# Round-by-round notes on a minibinder for a nematode PDZ domain

The target was a PDZ domain-containing protein from Rhabditomorpha, a nematode group; the sequence may be a single domain of it. PDZ domains are best known for gripping the tail ends of other proteins.

Target sequence: MERVTVRMARSDRRTPWGFGVTEAPDGAVLIVNVIGGSLADRAGLRNGDVVDKLEDLDNLDINAVDRLLVTAHEKIELIVTRFVLTGNGKKWQKLPRKP

The site was largely greasy. Strand residues Thr22, Ala24, Ala28, Leu30 and Val50 lay near the loop residues Pro25 and Asp26. Around them stood Met1, Phe83, Leu85, Asn88, Leu95 and Pro96, with Lys91, Trp92 and Lys94 on a helix. Asp26 supplied a negative charge, the lysines positive ones.

The binder was an 80-residue minibinder.

Starting sequence: SEIVEVEMDLDEMERLMDVGTPEEQQELMQYQGAFMRAAERAEAAGEKPRSRRAVRISKEAAERHRELLREGRRRERQQQ

This is the structural model for those sequences.
């Protein structure tokens, strides 16, 4: 498990950041739909990252995260928790295989 | 939303993902993620790893989890 700081900036408010968020069953806010080549992808954001802070605010539910993302202008900063697969460790989380 | 504790079996969820639709796989992965976050908290507190544990989730999520297990178990039997 790692904590990762992700920062991204744009010069045009119309440029999408390139990610979405969803709420997990336990209330965690998760990063989803990171678009390849996007600002989010290039900044190092990954699907499944858990949002700990956004714009230095913590304890955010999904509605608060959505509001902050809608009002963001030129830059955003996130702190996320990322689950890292270990070599002989916990392989309890599986990704869907391609059809 | 009301929070309830649900006993989850990590090994079962892994099996059911293999027979589920893409949507069911994605949903089960969310419950697996919740399991793993609860497991990480337990290990940080000095508890041993377990493949079955109680996980705190919303009441609505608990109902959906039960439905996913029911559907997955049915599909698993149909593939025998």
């Amino acid at each position: 498990m790692e904590r990762v700081t992700v920062r991204m900036a744009r010069s045009d408010r119309r440029t999408p950041w390139g990610f979405g968020v969803t709420e997990a069953p336990d209330g965690a806010v998760l990063i989803v739909n990171v678009i390849g080549g996007s600002l989010a992808d290039r900044a190092g954001l990954r699907n499944g990252d858990v949002v700990d802070k956004l714009e230095d605010l913590d304890n955010l539910d999904i509605n608060a995260v959505d509001r902050l993302l809608v009002t963001a202008h030129e830059k955003i900063e996130l702190i996320v928790t990322r689950f890292v697969l270990t070599g002989n460790g916990k392989k309890w989380q599986k990704l869907p295989r391609k059809p | 939303s009301e929070i309830v504790e649900v006993e989850m079996d990590l090994d079962e969820m892994e099996r059911l993902m293999d027979v589920g639709t893409p949507e069911e796989q994605q949903e089960l992965m969310q419950y697996q993620g919740a399991f793993m976050r609860a497991a990480e908290r337990a290990e940080a507190a000095g508890e041993k790893p377990r493949s079955r544990r109680a996980v705190r989730i919303s009441k609505e999520a608990a109902e959906r989890h039960r439905e996913l297990l029911r559907e997955g178990r049915r599909r698993e039997r149909q593939q025998q």

Its second helix did most of the work. Gln25, Met29, Gln30, Tyr31, Ala34, Met36, Arg37 and Glu40 all met the target there, helped by Ile57 and Ser58 on a strand and Ala61 on the third helix.

Every structure and binding outcome here came from a structure prediction model, not from an experiment. Each round placed two swaps on the running best, which changed only when a variant was predicted to do better.

## Round 1: Tyr31Lys and Ala61Val

In the starting design, the binder's Tyr31 and Ala61 both lay against the target's Pro25. One swap put a charged chain there, the other a larger greasy one.

Log, Tyr31Lys with Ala61Val: binder likely much looser than the running best, which stood. The model settled on no clear binding pose. Lysine's charge probably suited Pro25 less well than tyrosine's ring, though the pair was not separated.

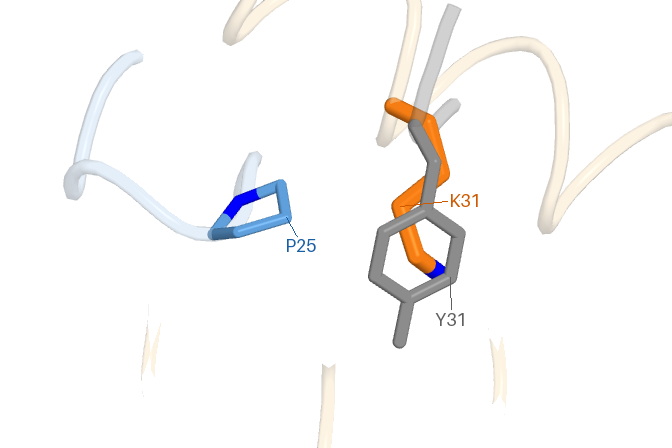
Close-up of Tyr31Lys near the target's Pro25, with the old side chain in gray, the new one in orange and the target in blue. The close-ups each come from a single predicted structure, whose polar contacts are dashed; a bond that most other predictions lack is treated as absent in the text.

## Round 2: Gln30Leu and Ser58Arg

Gln30 rested on Pro25, and Ser58 made a backbone-to-backbone hydrogen bond with the same residue. The swaps made position 30 greasy and position 58 long and charged.

As far as binding the target goes, the pair was predicted to be strongly detrimental, so it was dropped. No dependable pose emerged, and the earlier contacts do not show which swap was responsible.

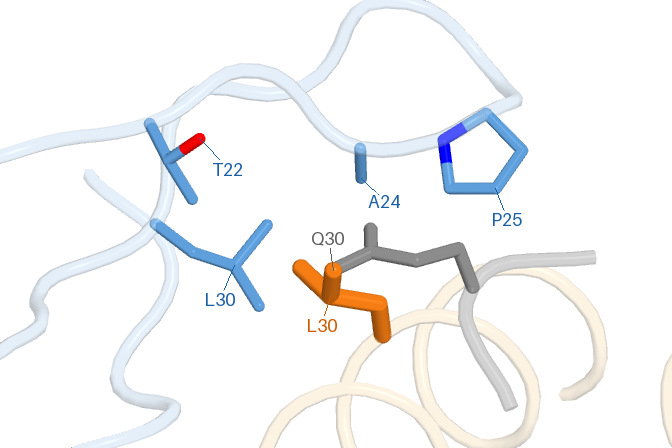
Close-up of Gln30Leu with the target's Thr22, Ala24, Pro25 and Leu30.

## Round 3: Met36Leu and Lys48Pro

Met36 packed against Phe83 and Trp92 of the target. Lys48, in a binder loop, had no steady contact.

Honestly, the double mutant looked like a wash in the predictions, and the running best stayed put. The pose shifted; Leu36 kept Trp92 but lost Phe83, while Pro48 still touched nothing steadily. Leucine is greasy like methionine, which may be why little changed.

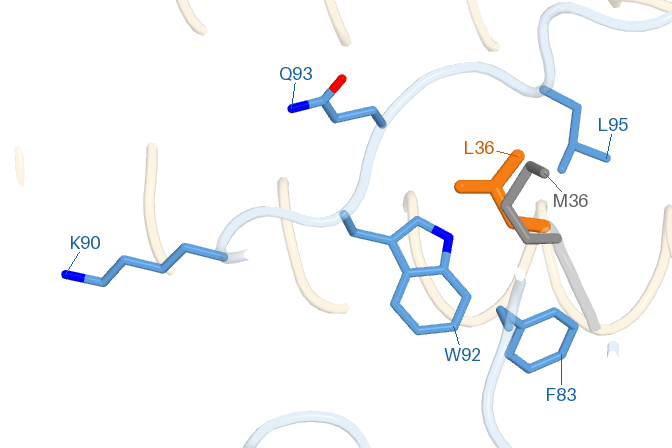
Close-up of Met36Leu with the target's Phe83, Lys90, Trp92, Gln93 and Leu95.

## Round 4: Gln25Leu and Gln30Leu

Gln25 sat against Pro96 and Gln30 against Pro25. Both polar side chains became leucine.

Model output for the pair: badly impaired binding to the target, and no change to the running best. The prediction offered no trustworthy pose. Greasy side chains beside prolines are not an obvious mismatch, so the contacts leave this result unexplained.

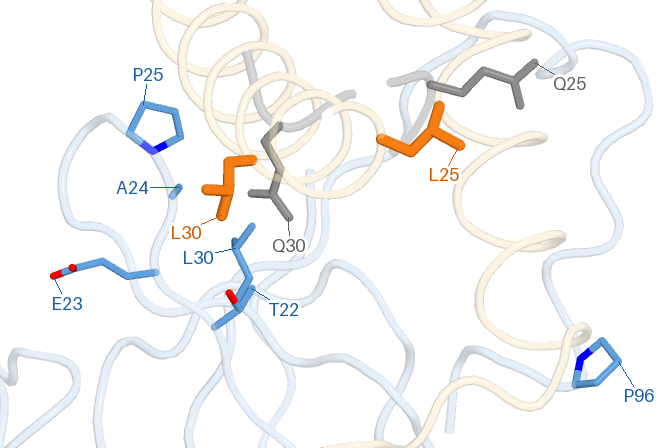
Close-up of Gln25Leu and Gln30Leu with the target's Thr22, Glu23, Ala24, Pro25, Leu30 and Pro96.

## Round 5: Gln30Leu and Ser58Leu

Gln30Leu came up again, now beside a leucine at position 58. As before, Gln30 touched Pro25, and Ser58 bonded to it backbone to backbone.

The variant's affinity for the target was estimated to be far lower than that of the running best, which was kept. Again the model could not place the binder with confidence. Gln30Leu was common to three such rounds, but always with company, so its own share remained unknown.

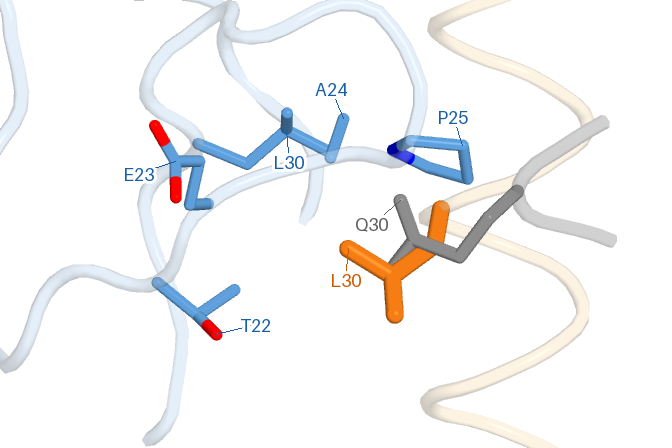
Close-up of Gln30Leu with the target's Thr22, Glu23, Ala24, Pro25 and Leu30.

## Round 6: Arg37Glu and Glu43Tyr

Arg37 formed a salt bridge with the target's Asp26 and also packed on Ala28 and Val50. Glu43 had no steady contact.

Log, Arg37Glu with Glu43Tyr: binder likely far looser than the running best, so neither swap was kept. The pose was lost to uncertainty. Glutamate would set a negative charge near Asp26's own, a likely source of repulsion.

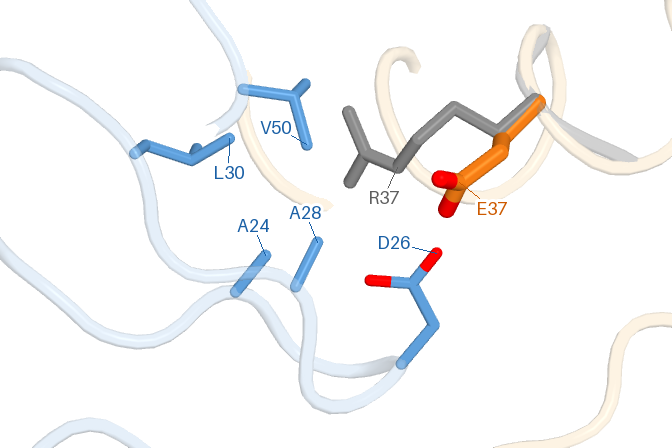
Close-up of Arg37Glu, laid onto the earlier design's pose, with the target's Ala24, Asp26, Ala28, Leu30 and Val50.

## Round 7: Leu10Lys and Ala34Lys

Leu10, on the first helix, made no steady contact. Ala34 nestled against Asp26.

As far as binding the target goes, this pair was predicted to be severely detrimental, and the running best held. No reliable pose came back. Lysine's charge is opposite to Asp26's, so its bulk in place of a small alanine is the likelier trouble, if position 34 was to blame at all.

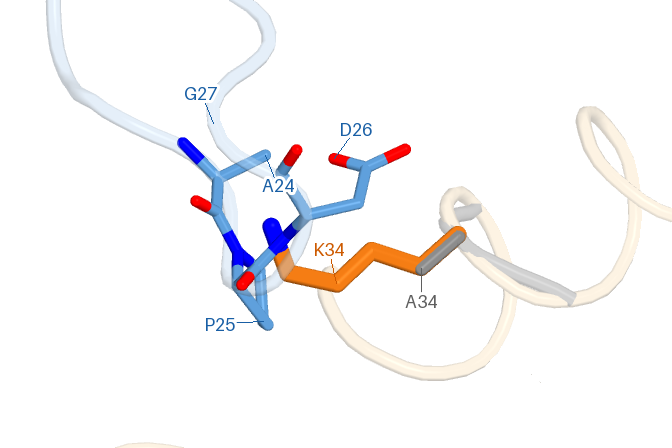
Close-up of Ala34Lys, laid onto the earlier design's pose, with the target's Ala24, Pro25, Asp26 and Gly27.

## Round 8: Glu40Met and Pro49Ala

Glu40 packed on the target's Met1; Pro49, in a loop, lacked a steady partner.

Honestly, the double mutant looked like a big step backward in the predictions, and it went no further. The model was unsure where the binder sat. Methionine is itself greasy and could plausibly have met Met1, so the contacts give no clear reason.

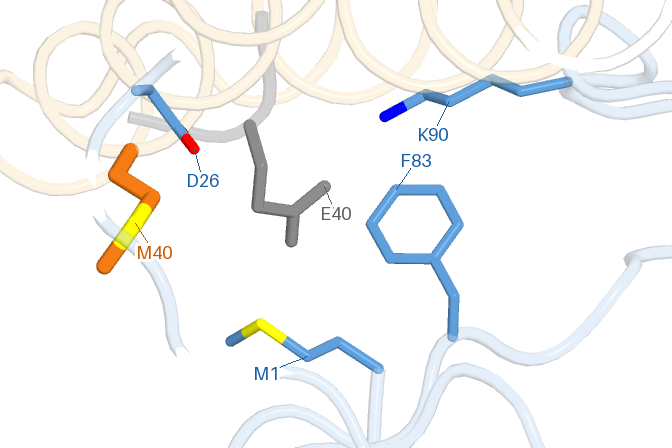
Close-up of Glu40Met, laid onto the earlier design's pose, with the target's Met1, Asp26, Phe83 and Lys90.

## Round 9: Glu14Pro and Arg56Lys

Glu14 had no steady contact, and Arg56 only grazed Asp26.

Model output for the pair: essentially unaltered binding to the target, with the running best retained. Despite a shifted pose, Pro14 stayed free of steady contact and Lys56 still grazed Asp26. Lysine keeps arginine's positive charge, which fits the small effect.

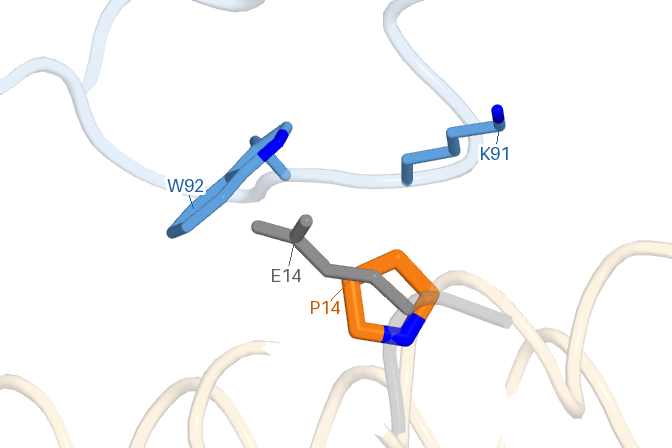
Close-up of Glu14Pro, with the old binder laid onto the new pose, and the target's Lys91 and Trp92.

## Round 10: Glu14Gln and Met29His

Glu14 was again a bystander, whereas Met29 packed on Leu95 and Pro96.

The variant's affinity for the target was estimated to be close to that of the running best, which remained in place. The pose moved, Gln14 brushed Trp92, and His29 held no steady contact. Met29's packing therefore seemed dispensable in this pairing.

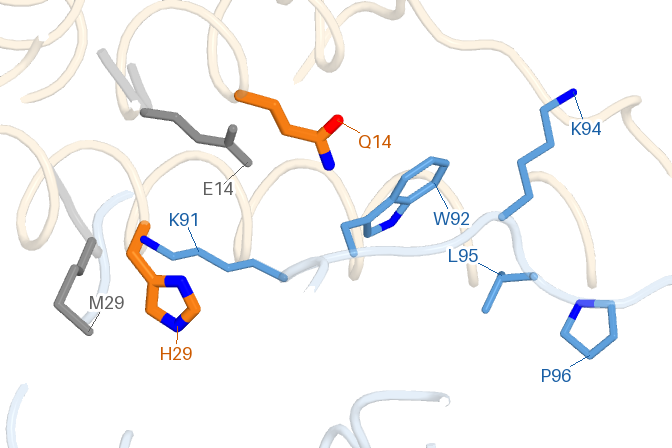
Close-up of Met29His and Glu14Gln with the target's Lys91, Trp92, Lys94, Leu95 and Pro96.

## Round 11: Gln32Met and Ala34Arg

Gln32 made slight contact with the target's Gln93, while Ala34 packed on Asp26.

Log, Gln32Met with Ala34Arg: binder likely much looser than the running best, which carried on unchanged. The computed pose was not dependable. Arginine, like lysine before it, is far bulkier than alanine, and size may again have been the problem.

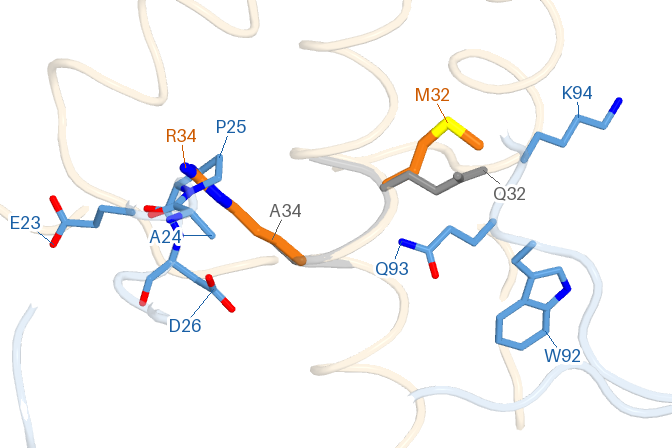
Close-up of Gln32Met and Ala34Arg, laid onto the earlier design's pose, with the target's Glu23, Ala24, Pro25, Asp26, Trp92, Gln93 and Lys94.

## Round 12: Arg37Asn and Ala61Ile

Arg37 held its salt bridge to Asp26 and packed on Ala28 and Val50. Ala61 leaned on Pro25.

As far as binding the target goes, the two together were predicted to be heavily detrimental, and both were discarded. No pose could be trusted. Asparagine is polar but uncharged, so it could not replace the salt bridge; the isoleucine may have contributed too.

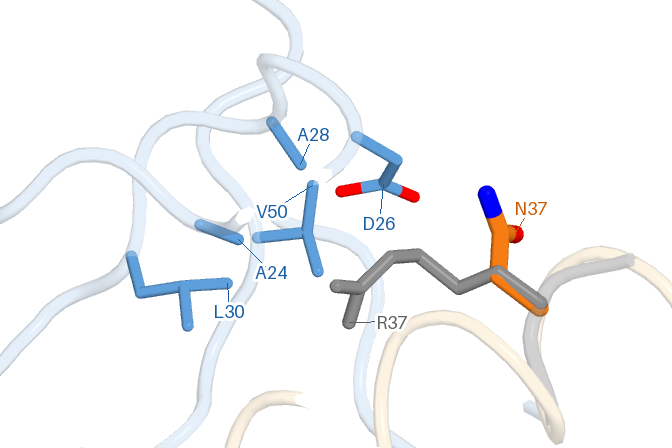
Close-up of Arg37Asn, laid onto the earlier design's pose, with the target's Ala24, Asp26, Ala28, Leu30 and Val50.

## Round 13: Gln32His and Arg56Ser

Both old residues were marginal: Gln32 skimmed Gln93, and Arg56 skimmed Asp26.

Honestly, the double mutant looked like a wash in the model, so the running best was left alone. In a shifted pose, His32 packed on Trp92, perhaps helped by its aromatic ring, and Ser56 still skimmed Asp26.

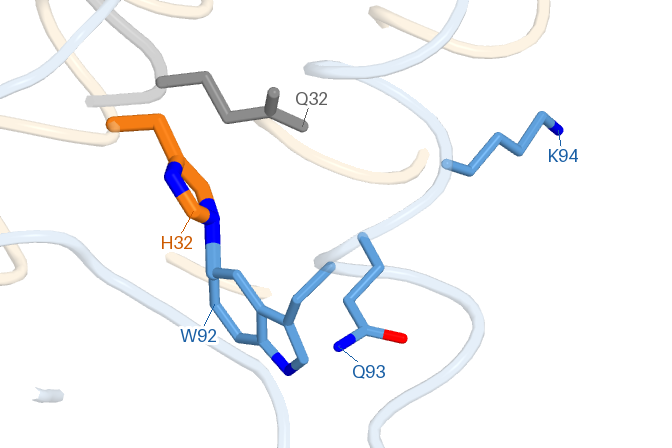
Close-up of Gln32His with the target's Trp92, Gln93 and Lys94.

## Round 14: Tyr31Met and Arg50Met

Tyr31 packed on Pro25, and Arg50 sat in a loop without steady contact.

Model output for the pair: nearly unaltered binding to the target, and the running best stayed. The pose shifted, yet Met31 still packed on Pro25, as a large greasy side chain plausibly can. Met50 lightly met Trp92 and Leu95.

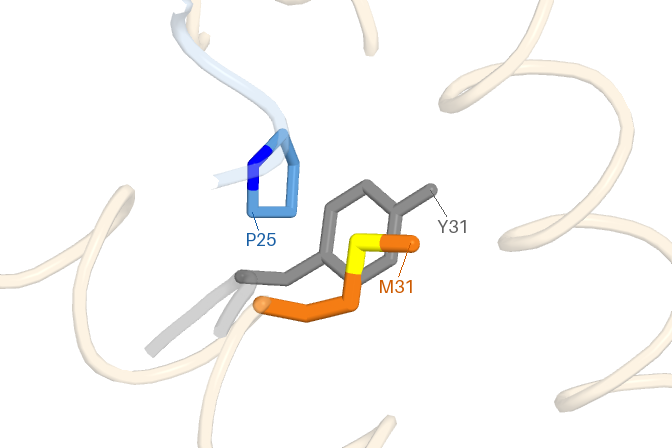
Close-up of Tyr31Met with the target's Pro25.

## Round 15: Gln30Val and Glu43Tyr

Gln30 rested on Pro25; Glu43 had no steady contact.

The variant's affinity for the target was estimated to be lower than that of the running best, which was kept. In the shifted pose Val30 still packed on Pro25, and Tyr43 brushed Pro96, Lys98 and Pro99. Gln32 gained a hydrogen bond to Trp92, Met36 packed on Leu95, and Pro49 on Arg97. These gains do not explain the drop.

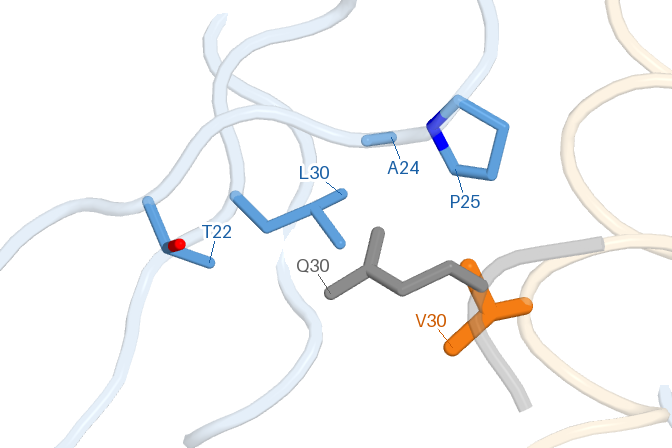
Close-up of Gln30Val with the target's Thr22, Ala24, Pro25 and Leu30.

## Round 16: Arg37Tyr and Glu40Lys

Arg37 carried the salt bridge to Asp26 and the packing on Ala28 and Val50, and Glu40 lay on Met1.

Log, Arg37Tyr with Glu40Lys: binder likely far looser than the running best, so the pair was set aside. The model reached no firm pose. Tyrosine lacks the positive charge that had paired with Asp26, a probable part of the loss.

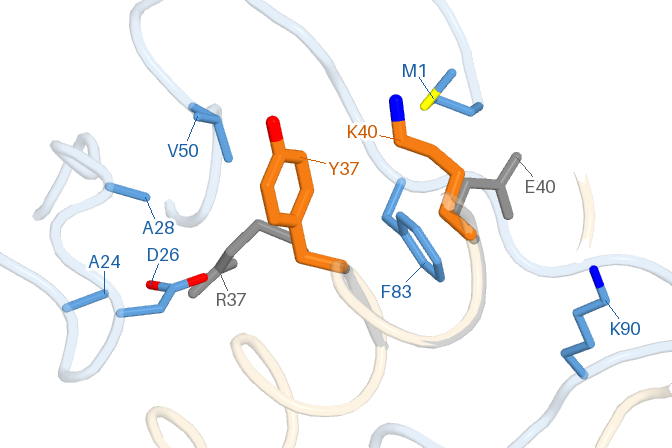
Close-up of Arg37Tyr and Glu40Lys, laid onto the earlier design's pose, with the target's Met1, Ala24, Asp26, Ala28, Val50, Phe83 and Lys90.

## Round 17: Gln30Leu and Met36Gln

Gln30 touched Pro25, and Met36 packed on Phe83 and Trp92. Here Gln30Leu had a new partner.

As far as binding the target goes, the pair was predicted to be beneficial, and it became the running best. The pose shifted: Leu30 still packed on Pro25, and Gln36 kept Phe83 but not Trp92. Leucine suits a greasy neighbor such as proline, but the gain belongs to the pair.

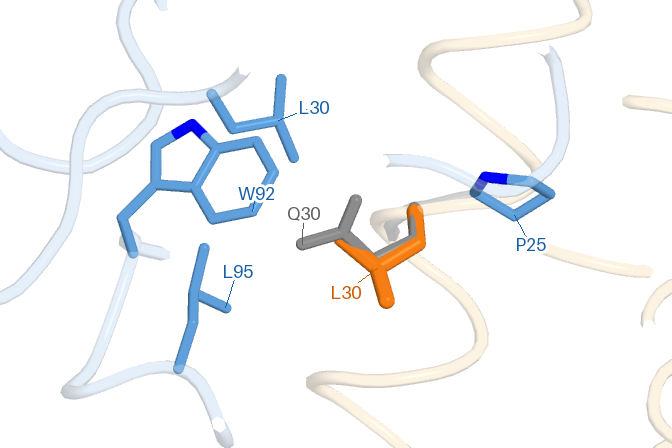
Close-up of Gln30Leu, with the old binder laid onto the new pose, and the target's Pro25, Leu30, Trp92 and Leu95.

## Round 18: Glu40Ala and His65Leu

On the new running best, Glu40 packed on Met1, and His65, on the third helix, had no steady contact.

Honestly, the double mutant looked like an improvement in the predictions, and it took over as the running best. Ala40 packed on Phe83 in a shifted pose, Met29 on Leu95, and Arg41 on Met1. Gln36 traded Phe83 for Leu85. Arg37 lost Ala28, and Ser58 its backbone bond to Pro25. A small, uncharged residue may have fitted better beside Phe83; Leu65 still lacked steady contact.

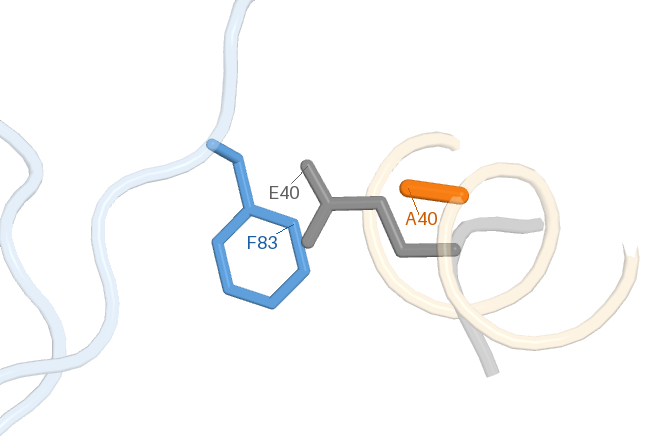
Close-up of Glu40Ala, with the old binder laid onto the new pose, and the target's Phe83.

## Round 19: Gln32Tyr and Gly33Asn

Gln32 now barely reached Asn88, and Gly33 had no steady contact.

Model output for the pair: impaired binding to the target, leaving the running best as it was. Tyr32 only brushed Thr86, and Asn33 grazed Leu85, Trp92 and Leu95. Asp18 gained a salt bridge with Lys91, and Gln36 a hydrogen bond to Thr86's backbone. Why the prediction fell despite these is unclear.

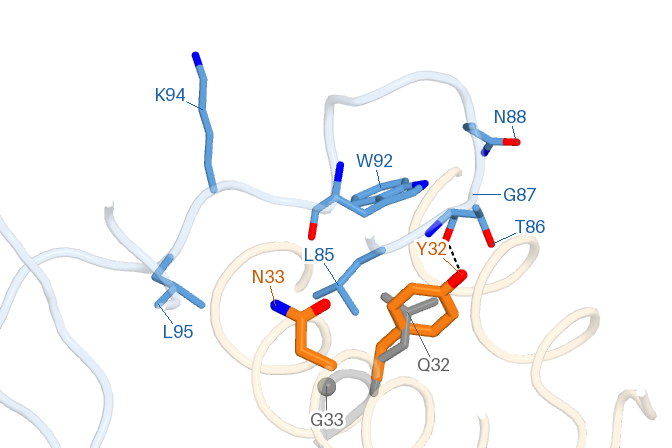
Close-up of Gln32Tyr and Gly33Asn with the target's Leu85, Thr86, Gly87, Asn88, Trp92, Lys94 and Leu95.

## The design that came out ahead

The overall best was the round 18 design, carrying Gln30Leu, Met36Gln, Glu40Ala and His65Leu. It was predicted to bind far better than the start, with a confident modelled interface.

Final sequence: SEIVEVEMDLDEMERLMDVGTPEEQQELMLYQGAFQRAAARAEAAGEKPRSRRAVRISKEAAERLRELLREGRRRERQQQ

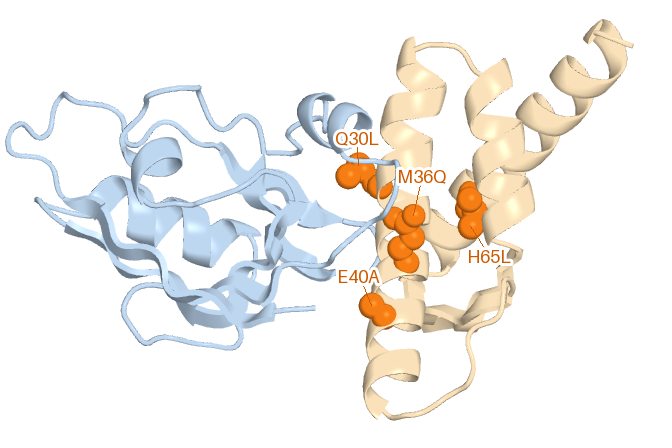
The whole final complex, with the target in pale blue, the binder in pale orange and the side chains that differ from the start as orange spheres.

## What this target wants from a binder

The predictions favor a helix laid across the greasy surface, with one well-placed positive charge. Arg37 met Asp26 in both the first and final designs. Glutamate, asparagine and tyrosine there all fell far behind, though each had a partner swap. Keeping arginine is the best-supported choice.

Position 34 seems to want something small beside Asp26, since lysine and arginine both sat in heavily losing pairs. Position 61 hints at the same, with valine and isoleucine faring no better. Against Pro25, position 31 favors a large, largely nonpolar side chain: tyrosine stayed, methionine held level, and lysine's pair lost badly.

Other positions depended on context. Leu30 was in three losing pairs before appearing in a winning one, so its partners matter. Position 36 accepted leucine and did well with glutamine. Alanine at 40 belonged to a winning pair, whereas methionine and lysine had lost in the earlier background. Met29 packs on Lys91, Trp92 and Leu95 in the final model, yet histidine had cost little before.

The predictions advise against giving up the charge at 37 or crowding 34. They also warn against counting contacts alone: two variants gained several and still slipped, while the best design gave up Ser58's backbone bond.